Nanobody mutations against an Acetobacteraceae cupin

The target is a cupin from Acetobacteraceae, and the sequence used here may be one domain of the protein. The site is a largely hydrophobic face of beta strands, bordered by loops and several charged residues.

Target sequence: MTSKTTATHHTVIDRAELRVTEWRLEPAAATGHHRHDFDYLVVPLTTGVLRAVAANGTTETPLTPGKPYFRKAGVEHDVINAGAAPLAFLEIELKDRPG

Starting nanobody (VHH): EVQLVESGGGLVQAGGFLRLSCELRGSPLGIIFNAWFRQAPGKEREFVAGMDRDGYKSEFVKGRFTISRDNAKSTVYLQMSSLKPEDTAIYFCARIFLLRGGSTRLAFAYWGRGTQVTVSS

Backbone model:
Amino acid sequence: MTSKTTATHHTVIDRAELRVTEWRLEPAAATGHHRHDFDYLVVPLTTGVLRAVAANGTTETPLTPGKPYFRKAGVEHDVINAGAAPLAFLEIELKDRPG
Amino acid sequence: EVQLVESGGGLVQAGGFLRLSCELRGSPLGIIFNAWFRQAPGKEREFVAGMDRDGYKSEFVKGRFTISRDNAKSTVYLQMSSLKPEDTAIYFCARIFLLRGGSTRLAFAYWGRGTQVTVSS
């Protein structure tokens, strides 16, 4: 019987226009189902594979340091470390329009 | 094209000091977050310090490493003091950009190539 491991995170900075969160996932750890209320940028800190499970299907995104990717608000999924090694990334949420 | 030019790394004795620089070449518009990361051999890249557009800082090596900037030179610095052998790593700067066009916005990040810091005991 396998216990589900929950992803860990901590806030790097949280300001009016942006929030930066560092996420760390042991193998098979998951963020839990969630919906993104803000546009966000993912900045990989490790090499690995994220599996996103959504109502319409499952996708896998490779993570490579130096290859960030951007997503629009409204994405709704559970995100799982599909690899065999610990995985980490920054999530940078864009809250407000810059002045 | 945006280019990040890192400098200031090198070999230093324990207890020493270094200042790393990360100069932006190209369009500087829309920078929203500046950060330093480090990666030791066989380890994960980890956050060291960051600063938002307003100058608010988040510094994880408390009391020893300080992020700063000079907007006139489009440069971000990492002042490193009381260096220890465990600080040995490649240090990377990352700068996060917000680009606006039409009815939408897009954010993206650029990494520097990294600069080696080696602290001998």

All structures and changes in binding described here are computed, not measured. Residues are numbered sequentially along each chain, not by an antibody scheme, and mutations are always in the binder.

In the starting design, the first running best, F33 of CDR1 rests on target I13, L18 and V20. CDR2 lies by target R15 and E17. In CDR3, I96 meets target L41 and I92, while L106, A107 and A109 cover the area around target P68 and F70. The framework also takes part, with F37 and W111 against target L45 and E44 paired with target R24.

Design 1 is F33L+D54Y+R105D, and with it the binder's predicted hold on the target tightens. Binder L33 keeps target V20 and trades I13 and L18 for I92. In CDR2, D54 only grazes target R15, whereas Y54 lies against target E17 and hydrogen bonds to target D96. In CDR3, position 105 leaves target D39 and L94 for contact with F70 and a salt bridge to R97. Any of the three could be responsible, and all are carried forward.

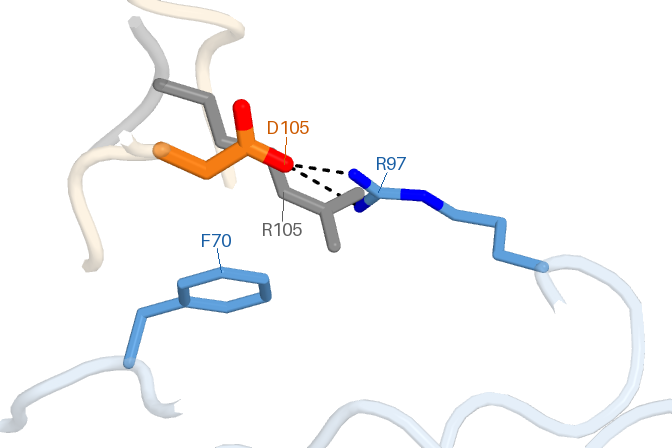
R105D near target F70 and R97, with the old binder laid onto the new pose, the old side chain gray, the new one orange and target residues blue. These views use one predicted model apiece and draw its polar contacts as dashes; the discussion ignores those that don't recur across predictions.

Design 2 is L33R+F108L, and predicted affinity is greatly reduced. Beforehand, binder L33 sits on target V20 and I92, and F108 of CDR3 brushes target P68. The variant has no reliable pose from which to read new contacts, but burying a charge among hydrophobic side chains is a plausible cost.

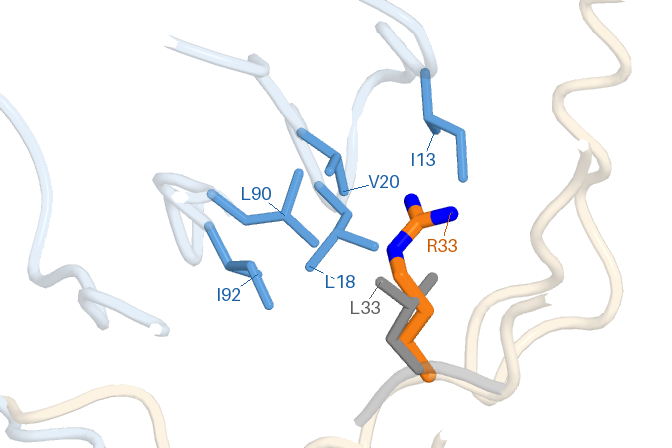
L33R overlaid on the earlier pose, among target I13, L18, V20, L90 and I92.

Design 3, L99T+A109V in CDR3, has an estimated affinity higher than that of the running best. Binder A109 reaches only target P68, while valine's extra methyl groups also reach V43 and G66. Binder position 99 makes no lasting contact as either residue, and Y56 loses target I13. Fuller packing at 109 is the likelier explanation, though it is not tested alone. This becomes the running best.

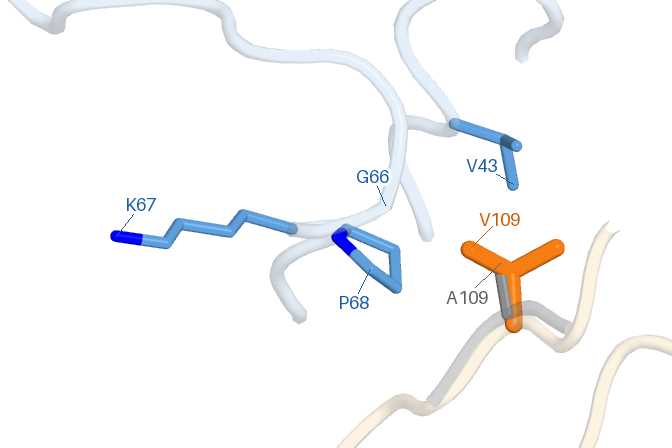
A109V beside target V43, G66, K67 and P68.

With I32R+I96Y, design 4, the modelled hold loosens sharply. In the running best, I32 of CDR1 touches target L94 and I96 of CDR3 touches target V43. The variant cannot be placed with confidence. A charge and a bulky polar ring may each be a poor substitute for isoleucine on these nonpolar strands.

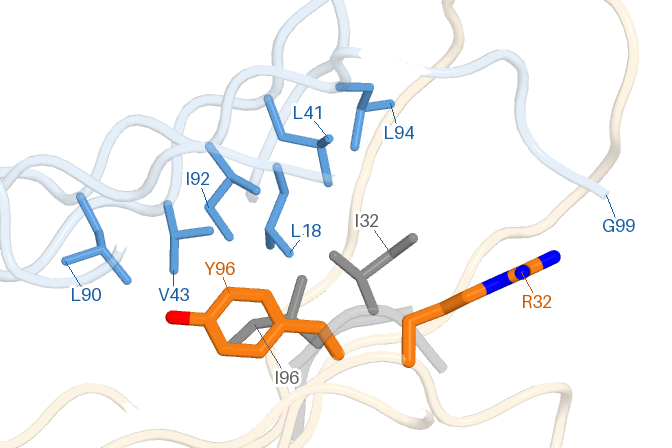
I96Y and I32R overlaid on the earlier pose, near target L41, V43, I92 and L94.

After Y54D+Y56D in CDR2, design 5, computed affinity is reduced. Binder Y54 lies against target E17 and Y56 against target R15. D56 still touches R15, but both new carboxylates end up close to target E17. Repulsion is a reasonable inference, especially as binder D52 is already near that glutamate.

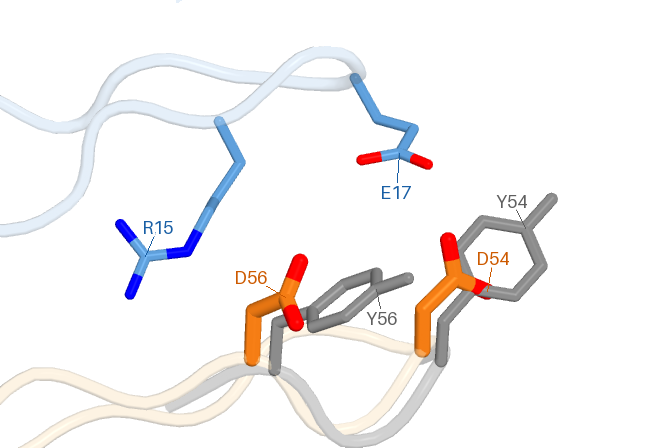
Y56D and Y54D with target R15 and E17.

Design 6, Y54Q+K57R in CDR2, is estimated to bind about as well as the running best. Binder Q54 gives up the tyrosine's contact with target E17, and position 57 has no steady partner before or after. Elsewhere, binder I32 moves from target L94 to L41 and I92, and Y56 regains target I13. The ring at 54 appears dispensable here, but design 3 remains the running best.

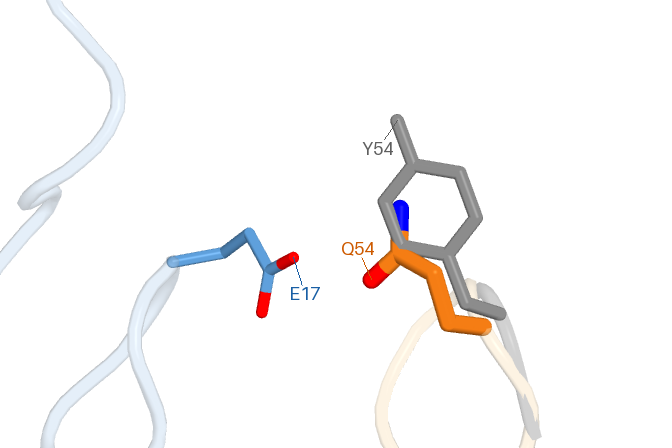
Y54Q next to target E17.

Design 7 puts D105M+F108L+V109F into CDR3, and the predicted hold becomes much looser. Binder positions 105 and 108 come away from target F70 and P68 respectively, while F109 keeps target V43 and P68 but not G66. Binder I96 and L98 also lose their packing, and F47 its backbone hydrogen bond to target E22. The larger ring may push the loop off the strands, although the other mutations could contribute.

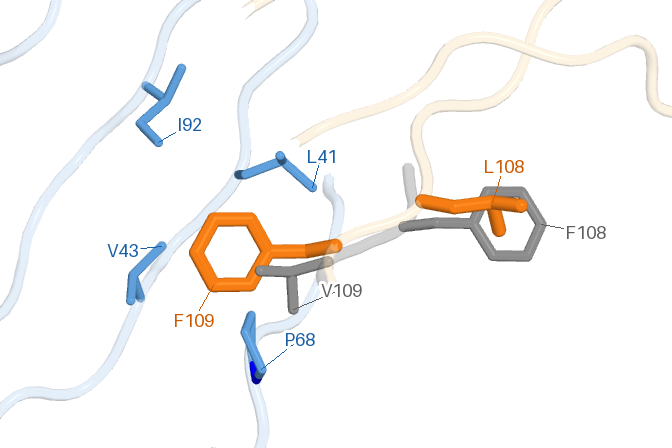
V109F and F108L near target L41, V43, P68 and I92, with the old binder laid onto the new pose.

Design 8 is Y56D+A107I, and expected affinity falls steeply. Locally both look useful: binder D56 adds a salt bridge to its contact with target R15, and I107 adds target F70 to the alanine's L41, P68 and Y69. However, binder I32 and I96 lose target L94 and V43, and framework R45 loses a backbone hydrogen bond to target R24. The local gains may come at the expense of the overall fit.

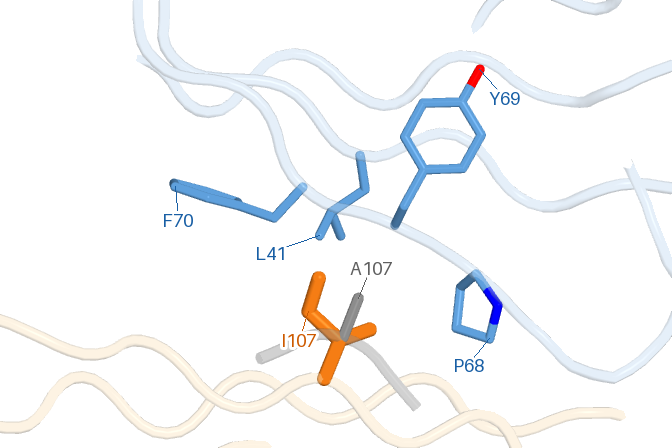
A107I against target L41, P68, Y69 and F70.

Design 9, Y54E+I96R, has an estimated affinity far below that of the running best. No dependable pose emerges. Judging from the old contacts, binder E54 would face the like charge of target E17, and R96 would bring a charge to hydrophobic target V43. Either could be costly.

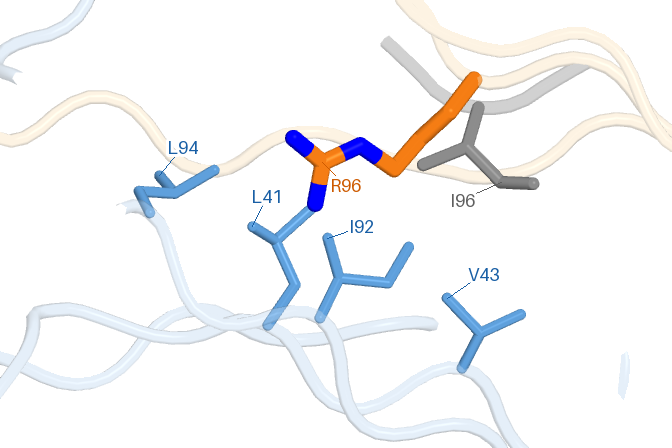
I96R overlaid on the earlier pose, near target L41, V43, I92 and L94.

With G50Y+I96F, design 10, the computed hold weakens greatly. In CDR2, Y50 rests on target I13, which glycine hardly reaches, and binder F96 retains target V43. Yet binder L33 leaves target V20, and framework R45 and F47 lose their backbone hydrogen bonds to target R24 and E22. The added bulk seems to prop the surfaces apart.

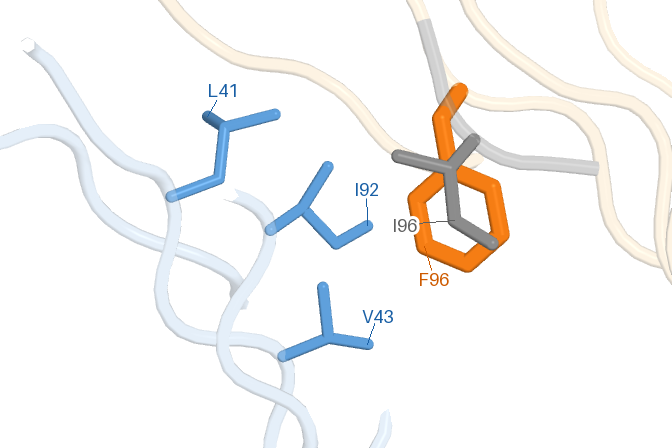
I96F with target L41, V43 and I92.

Predicted affinity after D52T+V109I, design 11, is much reduced. Binder D52 touches target L18 and sits near the like charge of E17, so removing its charge might seem helpful, and isoleucine adds just one carbon where V109 meets target V43, G66 and P68. The variant's placement is uncertain, and the old contacts do not explain so large a drop.

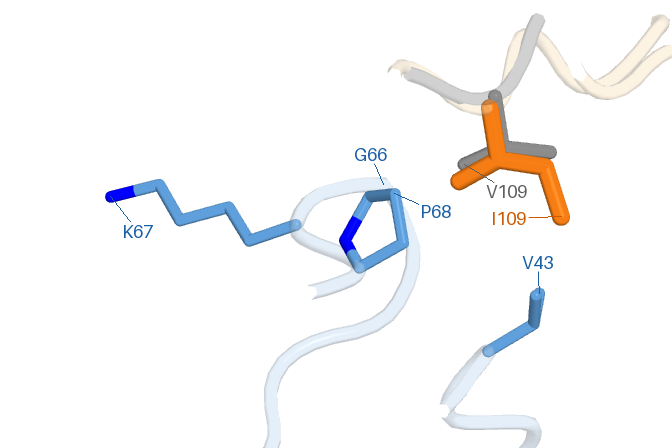
V109I overlaid on the earlier pose, beside target V43, G66, K67 and P68.

Design 12, I32E+K57H+F97W, is estimated to bind far more weakly than the running best. Before the change, binder I32 contacts target L94, K57 has no steady partner, and F97 of CDR3 skims target L41. There is no trustworthy pose afterwards. As in design 4, a charge at 32 is a suspect, though the larger tryptophan may also matter.

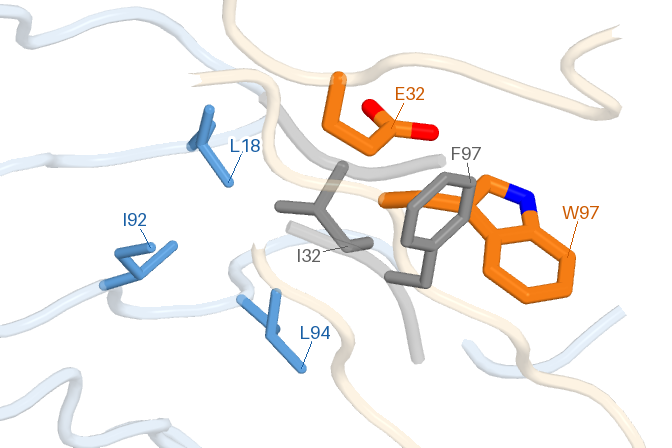
I32E and F97W with target L18, I92 and L94.

Design 13, D105R+V109A, restores two starting residues, and the modelled hold loosens. Binder R105 keeps target F70 and recovers the salt bridge to target D39, but also lies near the positive charge of target R97. Binder A109 keeps target P68 and loses V43 and G66. This agrees with designs 1 and 3 without separating charge from packing.

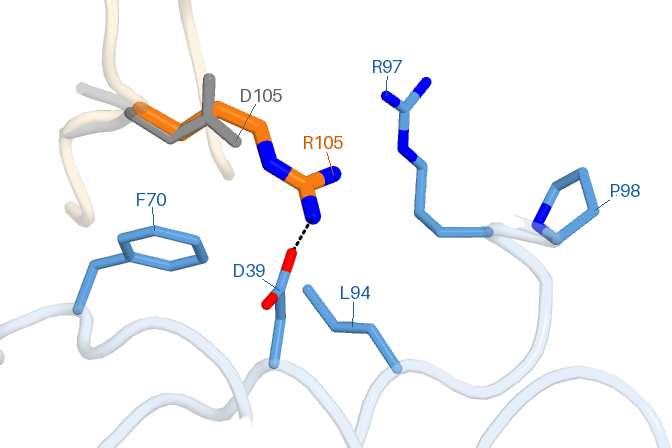
D105R among target D39, F70, L94, R97 and P98.

Design 14 is P28I+N34T in CDR1, and computed affinity improves. Neither position makes a steady target contact before or after. Nearby, binder I32 shifts from target L94 to L41 and I92, and framework E44 picks up target T46. The mutations may reshape the loop, but I32 shifts the same way in design 6 without benefit, so the contacts do not fully explain the gain. This is the new running best.

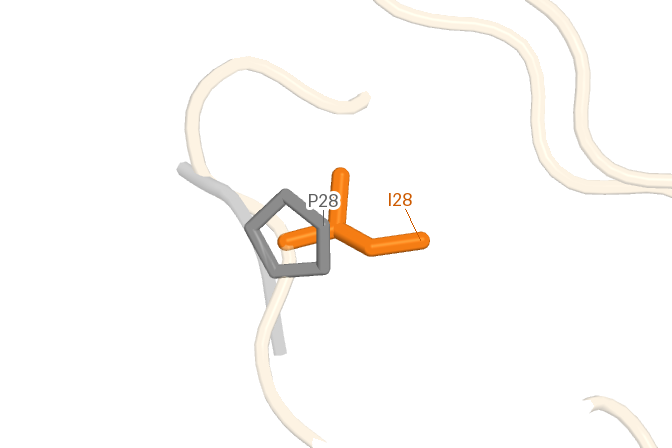
P28I, with no target residue close enough to be drawn.

Design 15, G50R+Y54H+F108W, has an estimated affinity far lower than that of the running best. Binder G50 and F108 only graze target I13 and P68, and Y54 rests on target E17. With no convincing pose for the variant, the cause is uncertain, but this result and design 10 both fit a shortage of room at position 50.

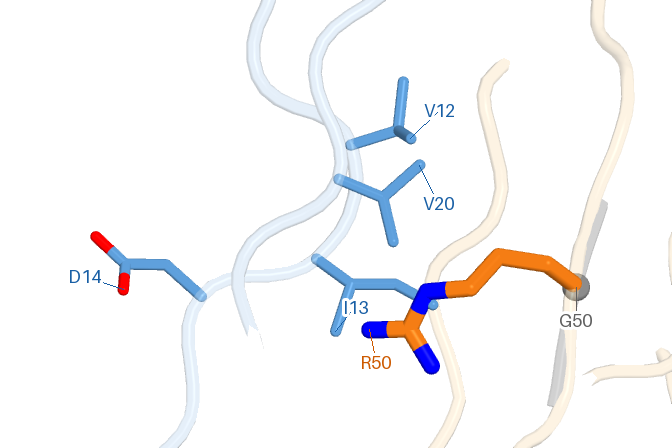
G50R overlaid on the earlier pose, near target V12, I13, D14 and V20.

With L33A+A107P, design 16, the predicted hold slackens severely, and no clear binding pose is found. Alanine is probably too short to replace binder L33 on target V20 and I92. Proline restricts the backbone and may distort CDR3 where A107 fits against target L41, P68 and Y69.

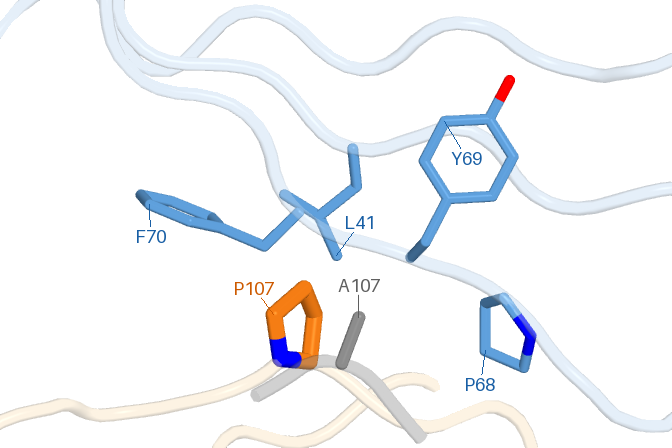
A107P overlaid on the earlier pose, by target L41, P68, Y69 and F70.

After L33Y+I96F+D105I, design 17, expected affinity is greatly reduced. Binder L33 and I96 both touch target I92, alongside V20 and V43 respectively, so two rings could crowd this shared patch. Isoleucine also cannot form the salt bridge that binder D105 makes with target R97. These remain inferences, since the variant cannot be reliably positioned.

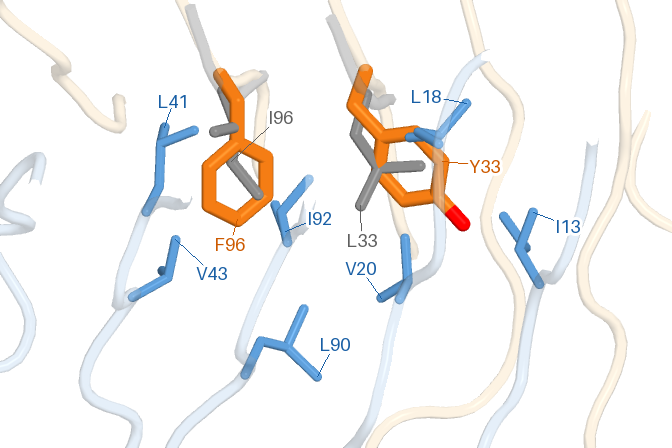
L33Y and I96F overlaid on the earlier pose, near target V20, L41, V43 and I92.

The overall best is design 14, which carries P28I+F33L+N34T+D54Y+L99T+R105D+A109V and is predicted to bind far better than the start.

Its sequence: EVQLVESGGGLVQAGGFLRLSCELRGSILGIILTAWFRQAPGKEREFVAGMDRYGYKSEFVKGRFTISRDNAKSTVYLQMSSLKPEDTAIYFCARIFLTRGGSTDLAFVYWGRGTQVTVSS

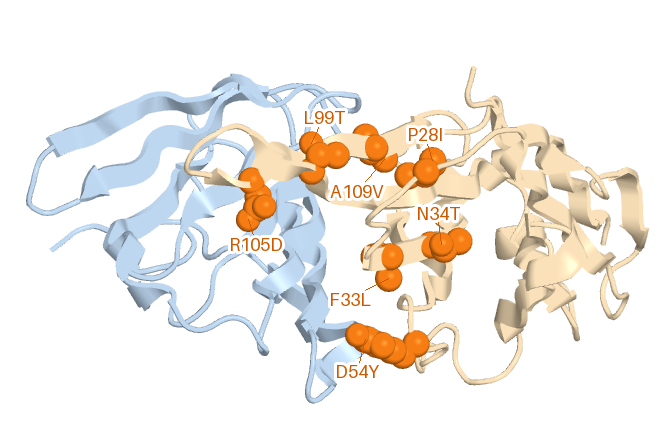
The whole final complex, with the target pale blue, the binder pale orange and side chains that differ from the start as orange spheres.

Against this target, the predictions favor medium-sized aliphatic side chains at the center, with binder I32, L33 and I96 covering target V20, L41, V43 and I92. Near target P68 they favor compact residues, alanine at binder 107 and valine at 109. At the rim, the preferred designs have aspartate at binder 105, by target R97, and uncharged residues at 54 and 56, by target E17 and R15. The best design also keeps framework F37, F47 and W111 on hydrophobic target residues, the salt bridge from E44 to target R24, and backbone hydrogen bonds to target E22 and R24. Positions without direct contact, such as binder 28 and 34, can matter too.

The predictions disfavor designs with charges at binder 32, 33 or 96, aromatic rings at 96, large residues at 50, or added acids near target E17. Because every design changes several residues, these are patterns rather than isolated effects. A new local contact is not enough when the central packing or the backbone hydrogen bonds are lost along the way.